The binder covers a surface of a DUF2642 domain-containing protein from Bacillaceae where a glutamate-rich helix lies beside a short hydrophobic strand and nearby loops. The site offers negative charge, exposed nonpolar side chains and backbone groups available for hydrogen bonding.

Target sequence: MTYSFLEEETIYNAMETNSSVSFYVFDHLALGETIITGKTIFIDYNNKHFRLVKDTTEEILYLPFSMISKITK

Starting design, a 93-residue minibinder: SLVFDPKDFDNLSPEDQARRKKLIRRHLARRREILEKAKEEGRPLTEQEKQMLKNHKGNLKQFVIDKLGVTEEEVNAMDSDELEALIEELLAQ

Predicted structure:
């Protein structure tokens, strides 16, 4: 499981309002946690990733559920 | 070419089907609220509202694609009233 019920409402509310959220991402190669902030445009339950537009670059990122430890507003 | 493979929605677990339908209902409701508010206030949509509506519509279209296995071109040819009516029908299933 990659997110909780509380995080689900956080992401749904942000999507409805076109607002950014912060994804706390563990990267084994970097041996640490990073924060990616962006607007989620789609939740792909089949492929188990978020499709988001990064705030800093406006690039589209496909962020797997399995890499995420926490989602905050 | 077309991948006329099965409806991706049906491959979801029951829990994920419910989650997706809940999200689709929220997109539909929010879209209606934005449009109704602008109409009530007699004003054009703001740029933020336009972006929100674009995102909502995109999610609605993808739901139809995943539920029925139609092409993006077929969904893009639908007007908003047709899309909305189809969404309501699919959600009732």

The binder's first helix sets Leu23 against target Tyr12, Met15 and Ile43, while Arg19, Lys22 and Arg26 pair with the target's glutamates. The preceding loop meets target Tyr45 and Asn46, and the second helix reaches both the strand and the region around target Asn18.

All structures and binding effects described here are computed predictions, not laboratory measurements. Each round applies replacements to the working design, the best so far, and is judged against it.

## Round 1: Lys22 and Leu23

The variant with p.Lys22Ser and p.Leu23Asn is predicted to be a worse binder than the starting design. Lys22 ordinarily forms a salt bridge with target Glu9, and Leu23 covers nonpolar surface. The variant cannot be placed reliably, so its contacts are unknown, but losing either the charge or the hydrophobic cover could be responsible.

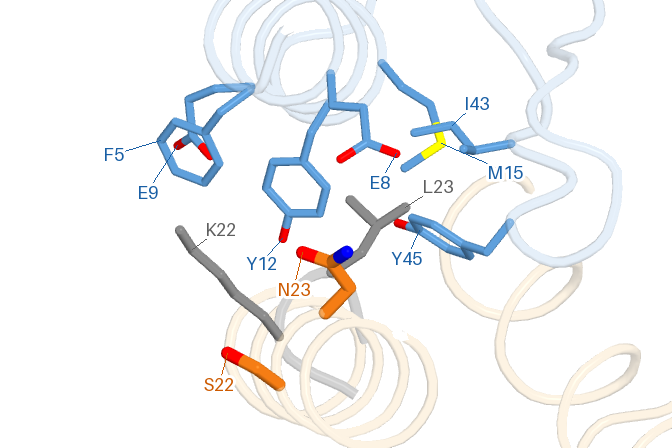
Replacements p.Leu23Asn and p.Lys22Ser, with old side chains gray, new ones orange, and target residues including Glu9, Tyr12 and Met15 blue. Here and below, any dashes link polar atoms that lie close in one sampled model; some don't hold up in repeat predictions, and the text doesn't count them.

## Round 2: Arg20 and Arg26

Following p.Arg20Ile and p.Arg26Asp, the target is expected to be bound far less well. Arg20 rests on target Phe42 and Tyr45, while Arg26 bridges target Glu9 and Glu16 and hydrogen-bonds to Asn13. No dependable arrangement emerges for the variant. An aspartate facing these glutamates plausibly turns attraction into repulsion, although its effect is not isolated.

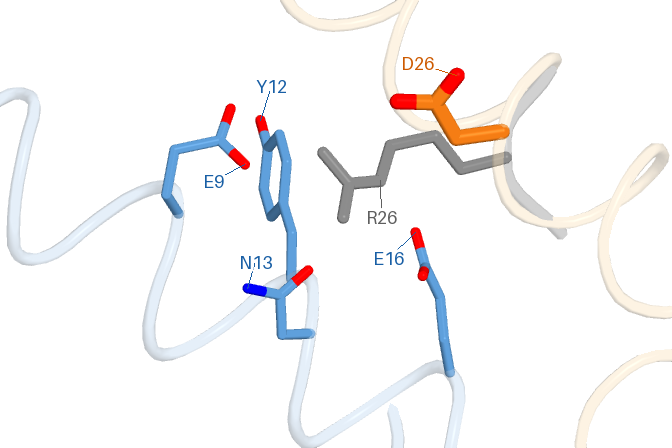
Replacement p.Arg26Asp, overlaid on the earlier pose, with target Glu9, Asn13 and Glu16.

## Round 3: Lys22 and His56

The pair p.Lys22Arg and p.His56Phe registers in the prediction as probably tighter than the working design. Arg22 preserves the lysine's contacts with target Glu9 and Tyr12. On the second helix, Phe56 still lies against target Glu16 but gives up the histidine's hydrogen bond to its backbone. Binder Gln48 gains contact with target Asn18, while some contacts elsewhere lapse. These changes do not clearly explain the gain. Both replacements are carried forward.

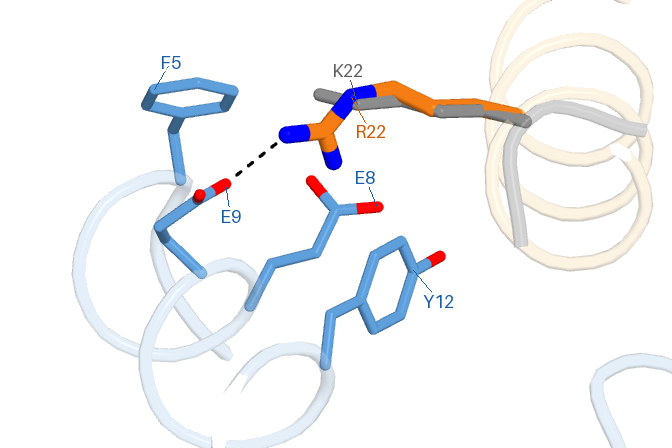
Replacement p.Lys22Arg beside target Glu8, Glu9 and Tyr12.

## Round 4: Leu23 and Gln48

With p.Leu23Ile and p.Gln48Asp, predicted binding worsens sharply. Leu23 touches target Tyr12 and Met15, and Gln48 touches target Asn18, but where their successors sit is uncertain. Isoleucine is just as nonpolar as leucine yet branches closer to the backbone, so shape may matter. The added acid may also suit this acidic surface poorly.

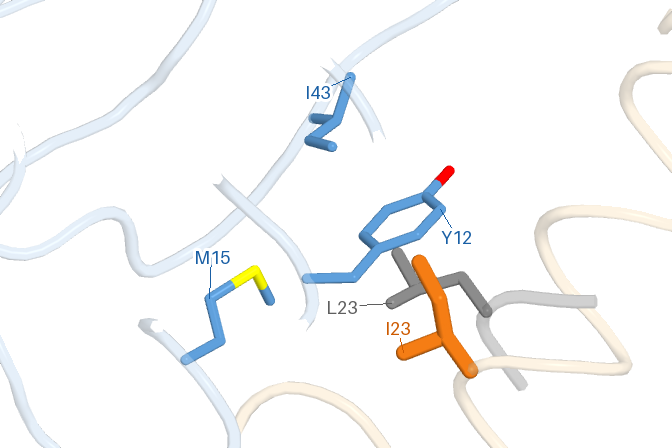
Replacement p.Leu23Ile with target Tyr12, Met15 and Ile43.

## Round 5: Asp16, Arg19 and Leu23

The variant with p.Asp16Met, p.Arg19Tyr and p.Leu23Ile greatly underperforms the working design in modelled binding, and its position on the target is unresolved. Neutral side chains cannot maintain the salt bridges from Asp16 to target Lys48 and from Arg19 to target Glu8. That loss may compound the change of shape at position 23.

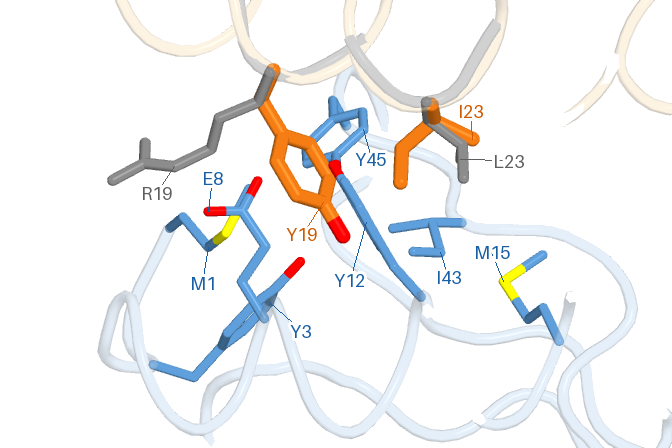
Replacements p.Arg19Tyr and p.Leu23Ile, overlaid on the earlier pose, with target Glu8, Tyr12 and Met15.

## Round 6: Leu12 and Met52

Together, p.Leu12Phe and p.Met52Tyr are predicted to disfavor complex formation strongly. Leu12 in the binder's loop fits against target Tyr45 and Asn46, and Met52 lies along target Glu16, Thr17 and Asn18. Rigid rings may be too bulky at one or both sites, though there is no trustworthy geometry to confirm this.

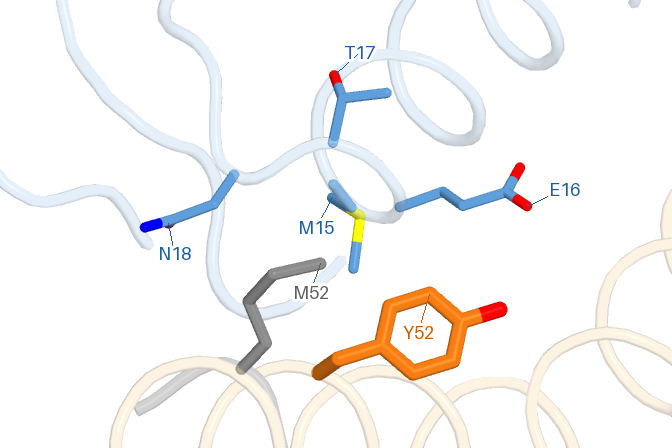
Replacement p.Met52Tyr near target Glu16, Thr17 and Asn18.

## Round 7: Leu12 and Leu23

The variant with p.Leu12Phe and p.Leu23Tyr is computed to be a far worse binder. Both leucines normally lean on target tyrosines, and their aromatic substitutes yield no settled complex. The phenylalanine, shared with the previous round, is a reasonable suspect, but neither round tests it alone.

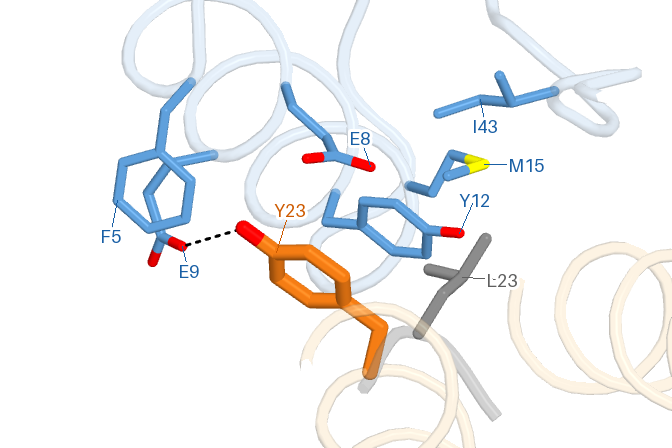
Replacement p.Leu23Tyr with target Tyr12, Met15 and Ile43.

## Round 8: His27, Gln48 and Asn59

Following p.His27Leu, p.Gln48Asn and p.Asn59Gln, the target is expected to be bound far better than by the working design. Whereas Asn59 hydrogen-bonds to the backbone of target Ile41, the longer Gln59 bonds to that of Ile43 and lies against Phe42. Asn48 turns a simple contact with target Asn18 into a hydrogen bond. Leu27 loses the histidine's contact with target Met15 and only grazes Glu16.

Binder Leu23 also extends its contacts to target Ile43 and Tyr45, while Arg22 leaves target Glu9 and Tyr12 and pairs with Glu8. Better-matched amide lengths and a more enclosed leucine may explain the gain, but no single replacement can be credited. All three join the working design.

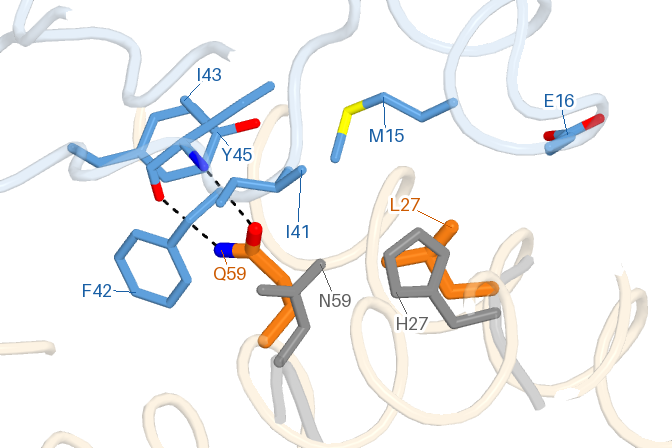
Replacements p.Asn59Gln and p.His27Leu with target Met15, Glu16, Phe42 and Ile43.

## Round 9: Arg22, Leu23 and Arg26

The set p.Arg22Asn, p.Leu23Ile and p.Arg26Asn registers as probably much looser in the prediction. The short, neutral asparagines forfeit the arginines' salt bridges. The binder shifts, with Ile23 moving toward target Glu8 and Glu9 while still touching Tyr12, and the binder's loop losing contacts with target Tyr45 and Asn46.

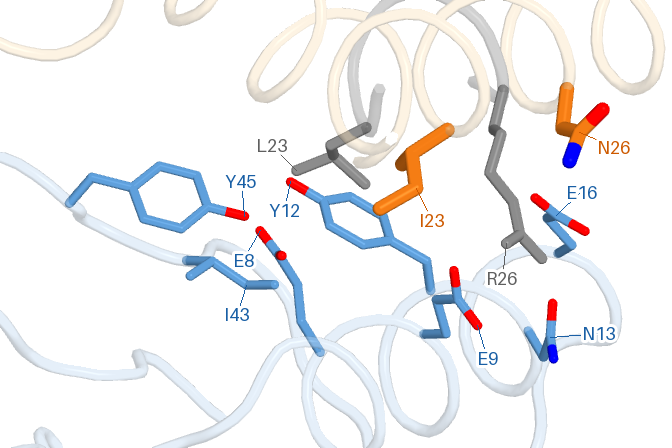
Replacements p.Leu23Ile and p.Arg26Asn with target Glu8, Glu9, Tyr12 and Glu16.

## Round 10: Leu23, Asn48 and Gln62

With p.Leu23Val, p.Asn48Leu and p.Gln62Tyr, modelled binding worsens greatly, leaving the new contacts undefined. Valine may be too short to fill the space of Leu23, and leucine cannot reproduce the hydrogen bond from Asn48 to target Asn18. The effect of exchanging Gln62, which adjoins target Phe42, cannot be separated from these.

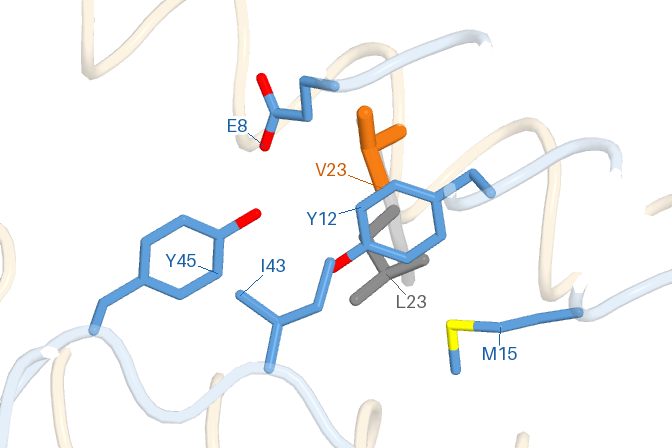
Replacement p.Leu23Val with target Tyr12, Met15, Ile43 and Tyr45.

## Round 11: Arg20 and Gly58

The variant with p.Arg20Tyr and p.Gly58Arg roughly parallels the working design in predicted binding. Tyr20 meets target Tyr45 as the arginine does. Arg58 makes fuller contact with target Phe42 than glycine can, but approaches the like charge of target Arg51, so gain and penalty may cancel. Neither replacement is kept.

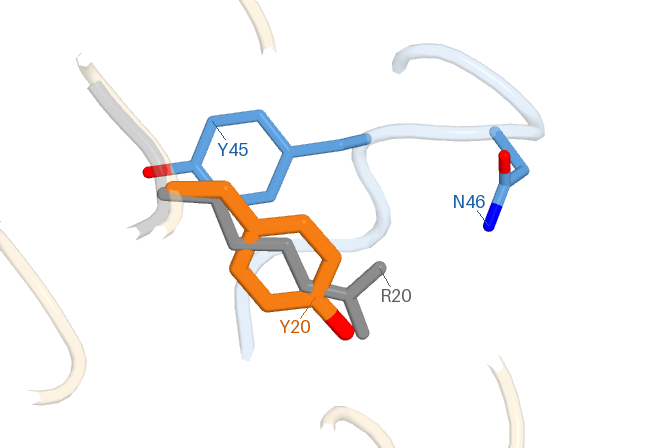
Replacement p.Arg20Tyr beside target Tyr45 and Asn46.

## Round 12: Asp8 and Arg20

Together, p.Asp8Lys and p.Arg20Tyr are expected to leave complex formation about unchanged. Binder position 8 hydrogen-bonds to target Asn46 through its backbone, which probably explains why it tolerates a reversed charge. Lys8 adds some contact with that asparagine, and Tyr20 again rests on target Tyr45. The working design stays as it is.

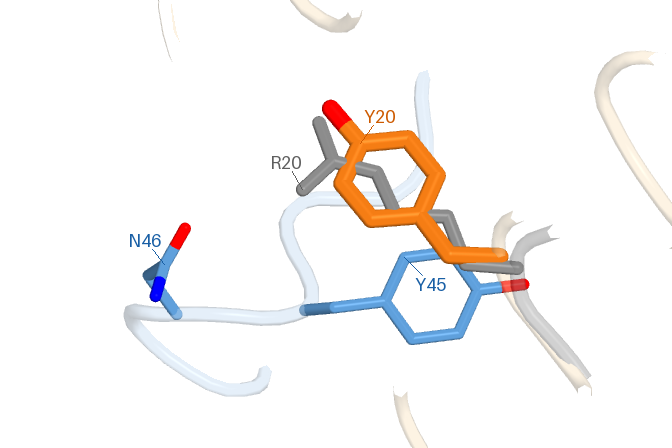
Replacement p.Arg20Tyr with target Tyr45 and Asn46.

## Round 13: Asp16, Arg19 and Leu23

The variant with p.Asp16Glu, p.Arg19Glu and p.Leu23Glu is predicted to be a far worse binder, and it finds no convincing placement. Position 16 keeps the charge suited to target Lys48. However, an acid at position 19 would likely repel target Glu8, and one at position 23 would be costly to bury against nonpolar surface.

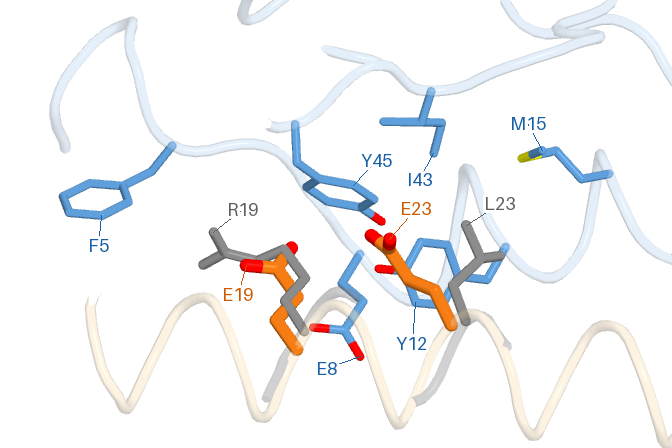
Replacements p.Arg19Glu and p.Leu23Glu, overlaid on the earlier pose, with target Glu8, Tyr12 and Ile43.

## Round 14: Leu12, Phe56 and Gln62

Following p.Leu12Glu, p.Phe56Tyr and p.Gln62Leu, the target is expected to be bound less well. Glu12 only brushes target Tyr45, where leucine fits against both it and Asn46. Leu62 retains target Phe42 and adds Asp44, which binder Asp66 now also approaches. Tyr56 gains a hydrogen bond to the backbone of target Glu16, apparently too little to offset the looser loop and the adjacent acids.

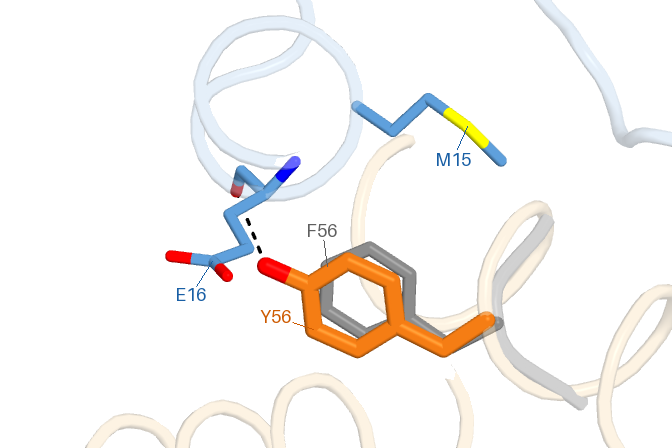
Replacement p.Phe56Tyr beside target Met15 and Glu16.

## Round 15: Arg19 and Arg26

The pair p.Arg19Asn and p.Arg26Ala comes out of the computation as probably far looser. Asn19 keeps the contact with target Glu8 and the backbone hydrogen bond to Tyr12, and Ala26 still touches target Glu16. Gone are both arginines' salt bridges and the contacts of Arg26 with target Tyr12 and Asn13. Merely touching the acidic helix thus seems a poor substitute for pairing with its charges.

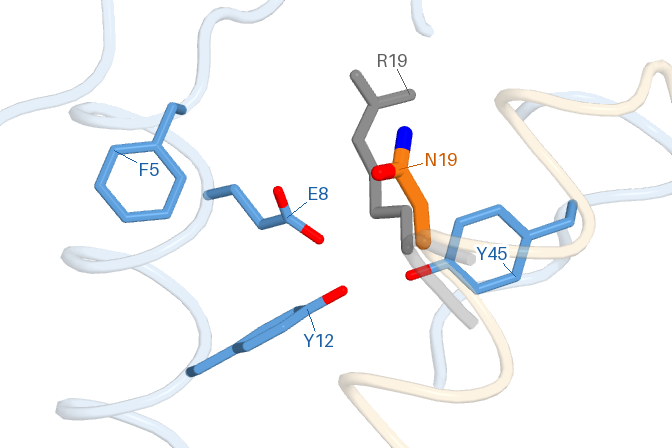
Replacement p.Arg19Asn with target Glu8, Tyr12 and Tyr45.

## Round 16: Arg22, Leu23 and Gln59

With p.Arg22Tyr, p.Leu23Tyr and p.Gln59Leu, predicted binding worsens. Tyr22 loses the salt bridge to target Glu8, and Leu59 trades the bond to the backbone of target Ile43 for nonpolar contacts. Tyr23 leaves target Met15, Ile43 and Tyr45 and hydrogen-bonds to Glu9, perhaps because its ring fits the leucine's site poorly. The binder shifts, and its loop contacts lapse.

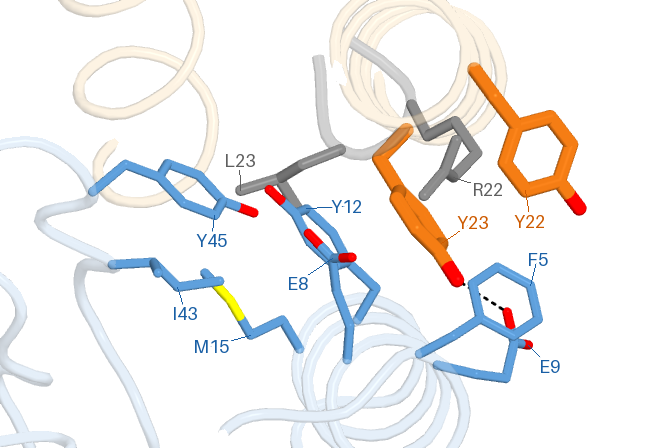
Replacements p.Leu23Tyr and p.Arg22Tyr with target Glu8, Glu9 and Tyr12.

## Round 17: Leu12, Leu27 and Phe56

The variant with p.Leu12Glu, p.Leu27Ala and p.Phe56Met falls far short of the working design in modelled binding. Glu12 has no lasting contact, Ala27 only skims the surface, and Met56 reaches target Met15 as well as Glu16. The binder moves, breaking the links from Asp8 to target Asn46 and from Arg22 to target Glu8. As in round 14, losing the loop's leucine may contribute.

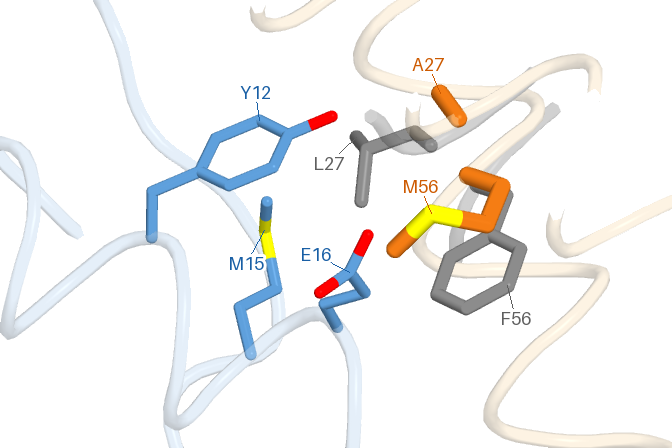
Replacements p.Phe56Met and p.Leu27Ala with target Tyr12, Met15 and Glu16.

## What the target asks of a binder

The best design is that of round 8, predicted to bind far better than the start and modelled with a confident interface. It carries p.Lys22Arg, p.His27Leu, p.Gln48Asn, p.His56Phe and p.Asn59Gln.

Final sequence: SLVFDPKDFDNLSPEDQARRKRLIRRLLARRREILEKAKEEGRPLTENEKQMLKNFKGQLKQFVIDKLGVTEEEVNAMDSDELEALIEELLAQ

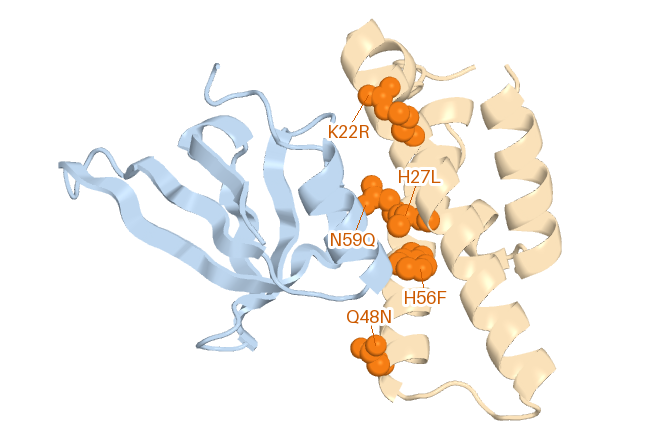
The final complex, with the target pale blue, the binder pale orange, and side chains that differ from the start as orange spheres.

Because replacements always come in groups, preferences at single positions remain inferences. The predictions favor leucine at binder position 23, seated among target Tyr12, Met15, Ile43 and Tyr45, with arginines at 19, 22 and 26 to meet target Glu8, Glu9 and Glu16. They also favor leucine at binder position 12, against target Tyr45 and Asn46. On the second helix, the preferred combination has Gln59 bonding to the target strand's backbone, Asn48 bonding to target Asn18, and nonpolar Met52 and Phe56 covering the end of the target helix.

Binder positions 8, 20 and 58 accept the replacements tried without predicted benefit. The predictions argue against neutralizing or reversing the charges that face the acidic helix, placing an acid or a ring at position 12, and exchanging Leu23, even for a close relative such as isoleucine or valine.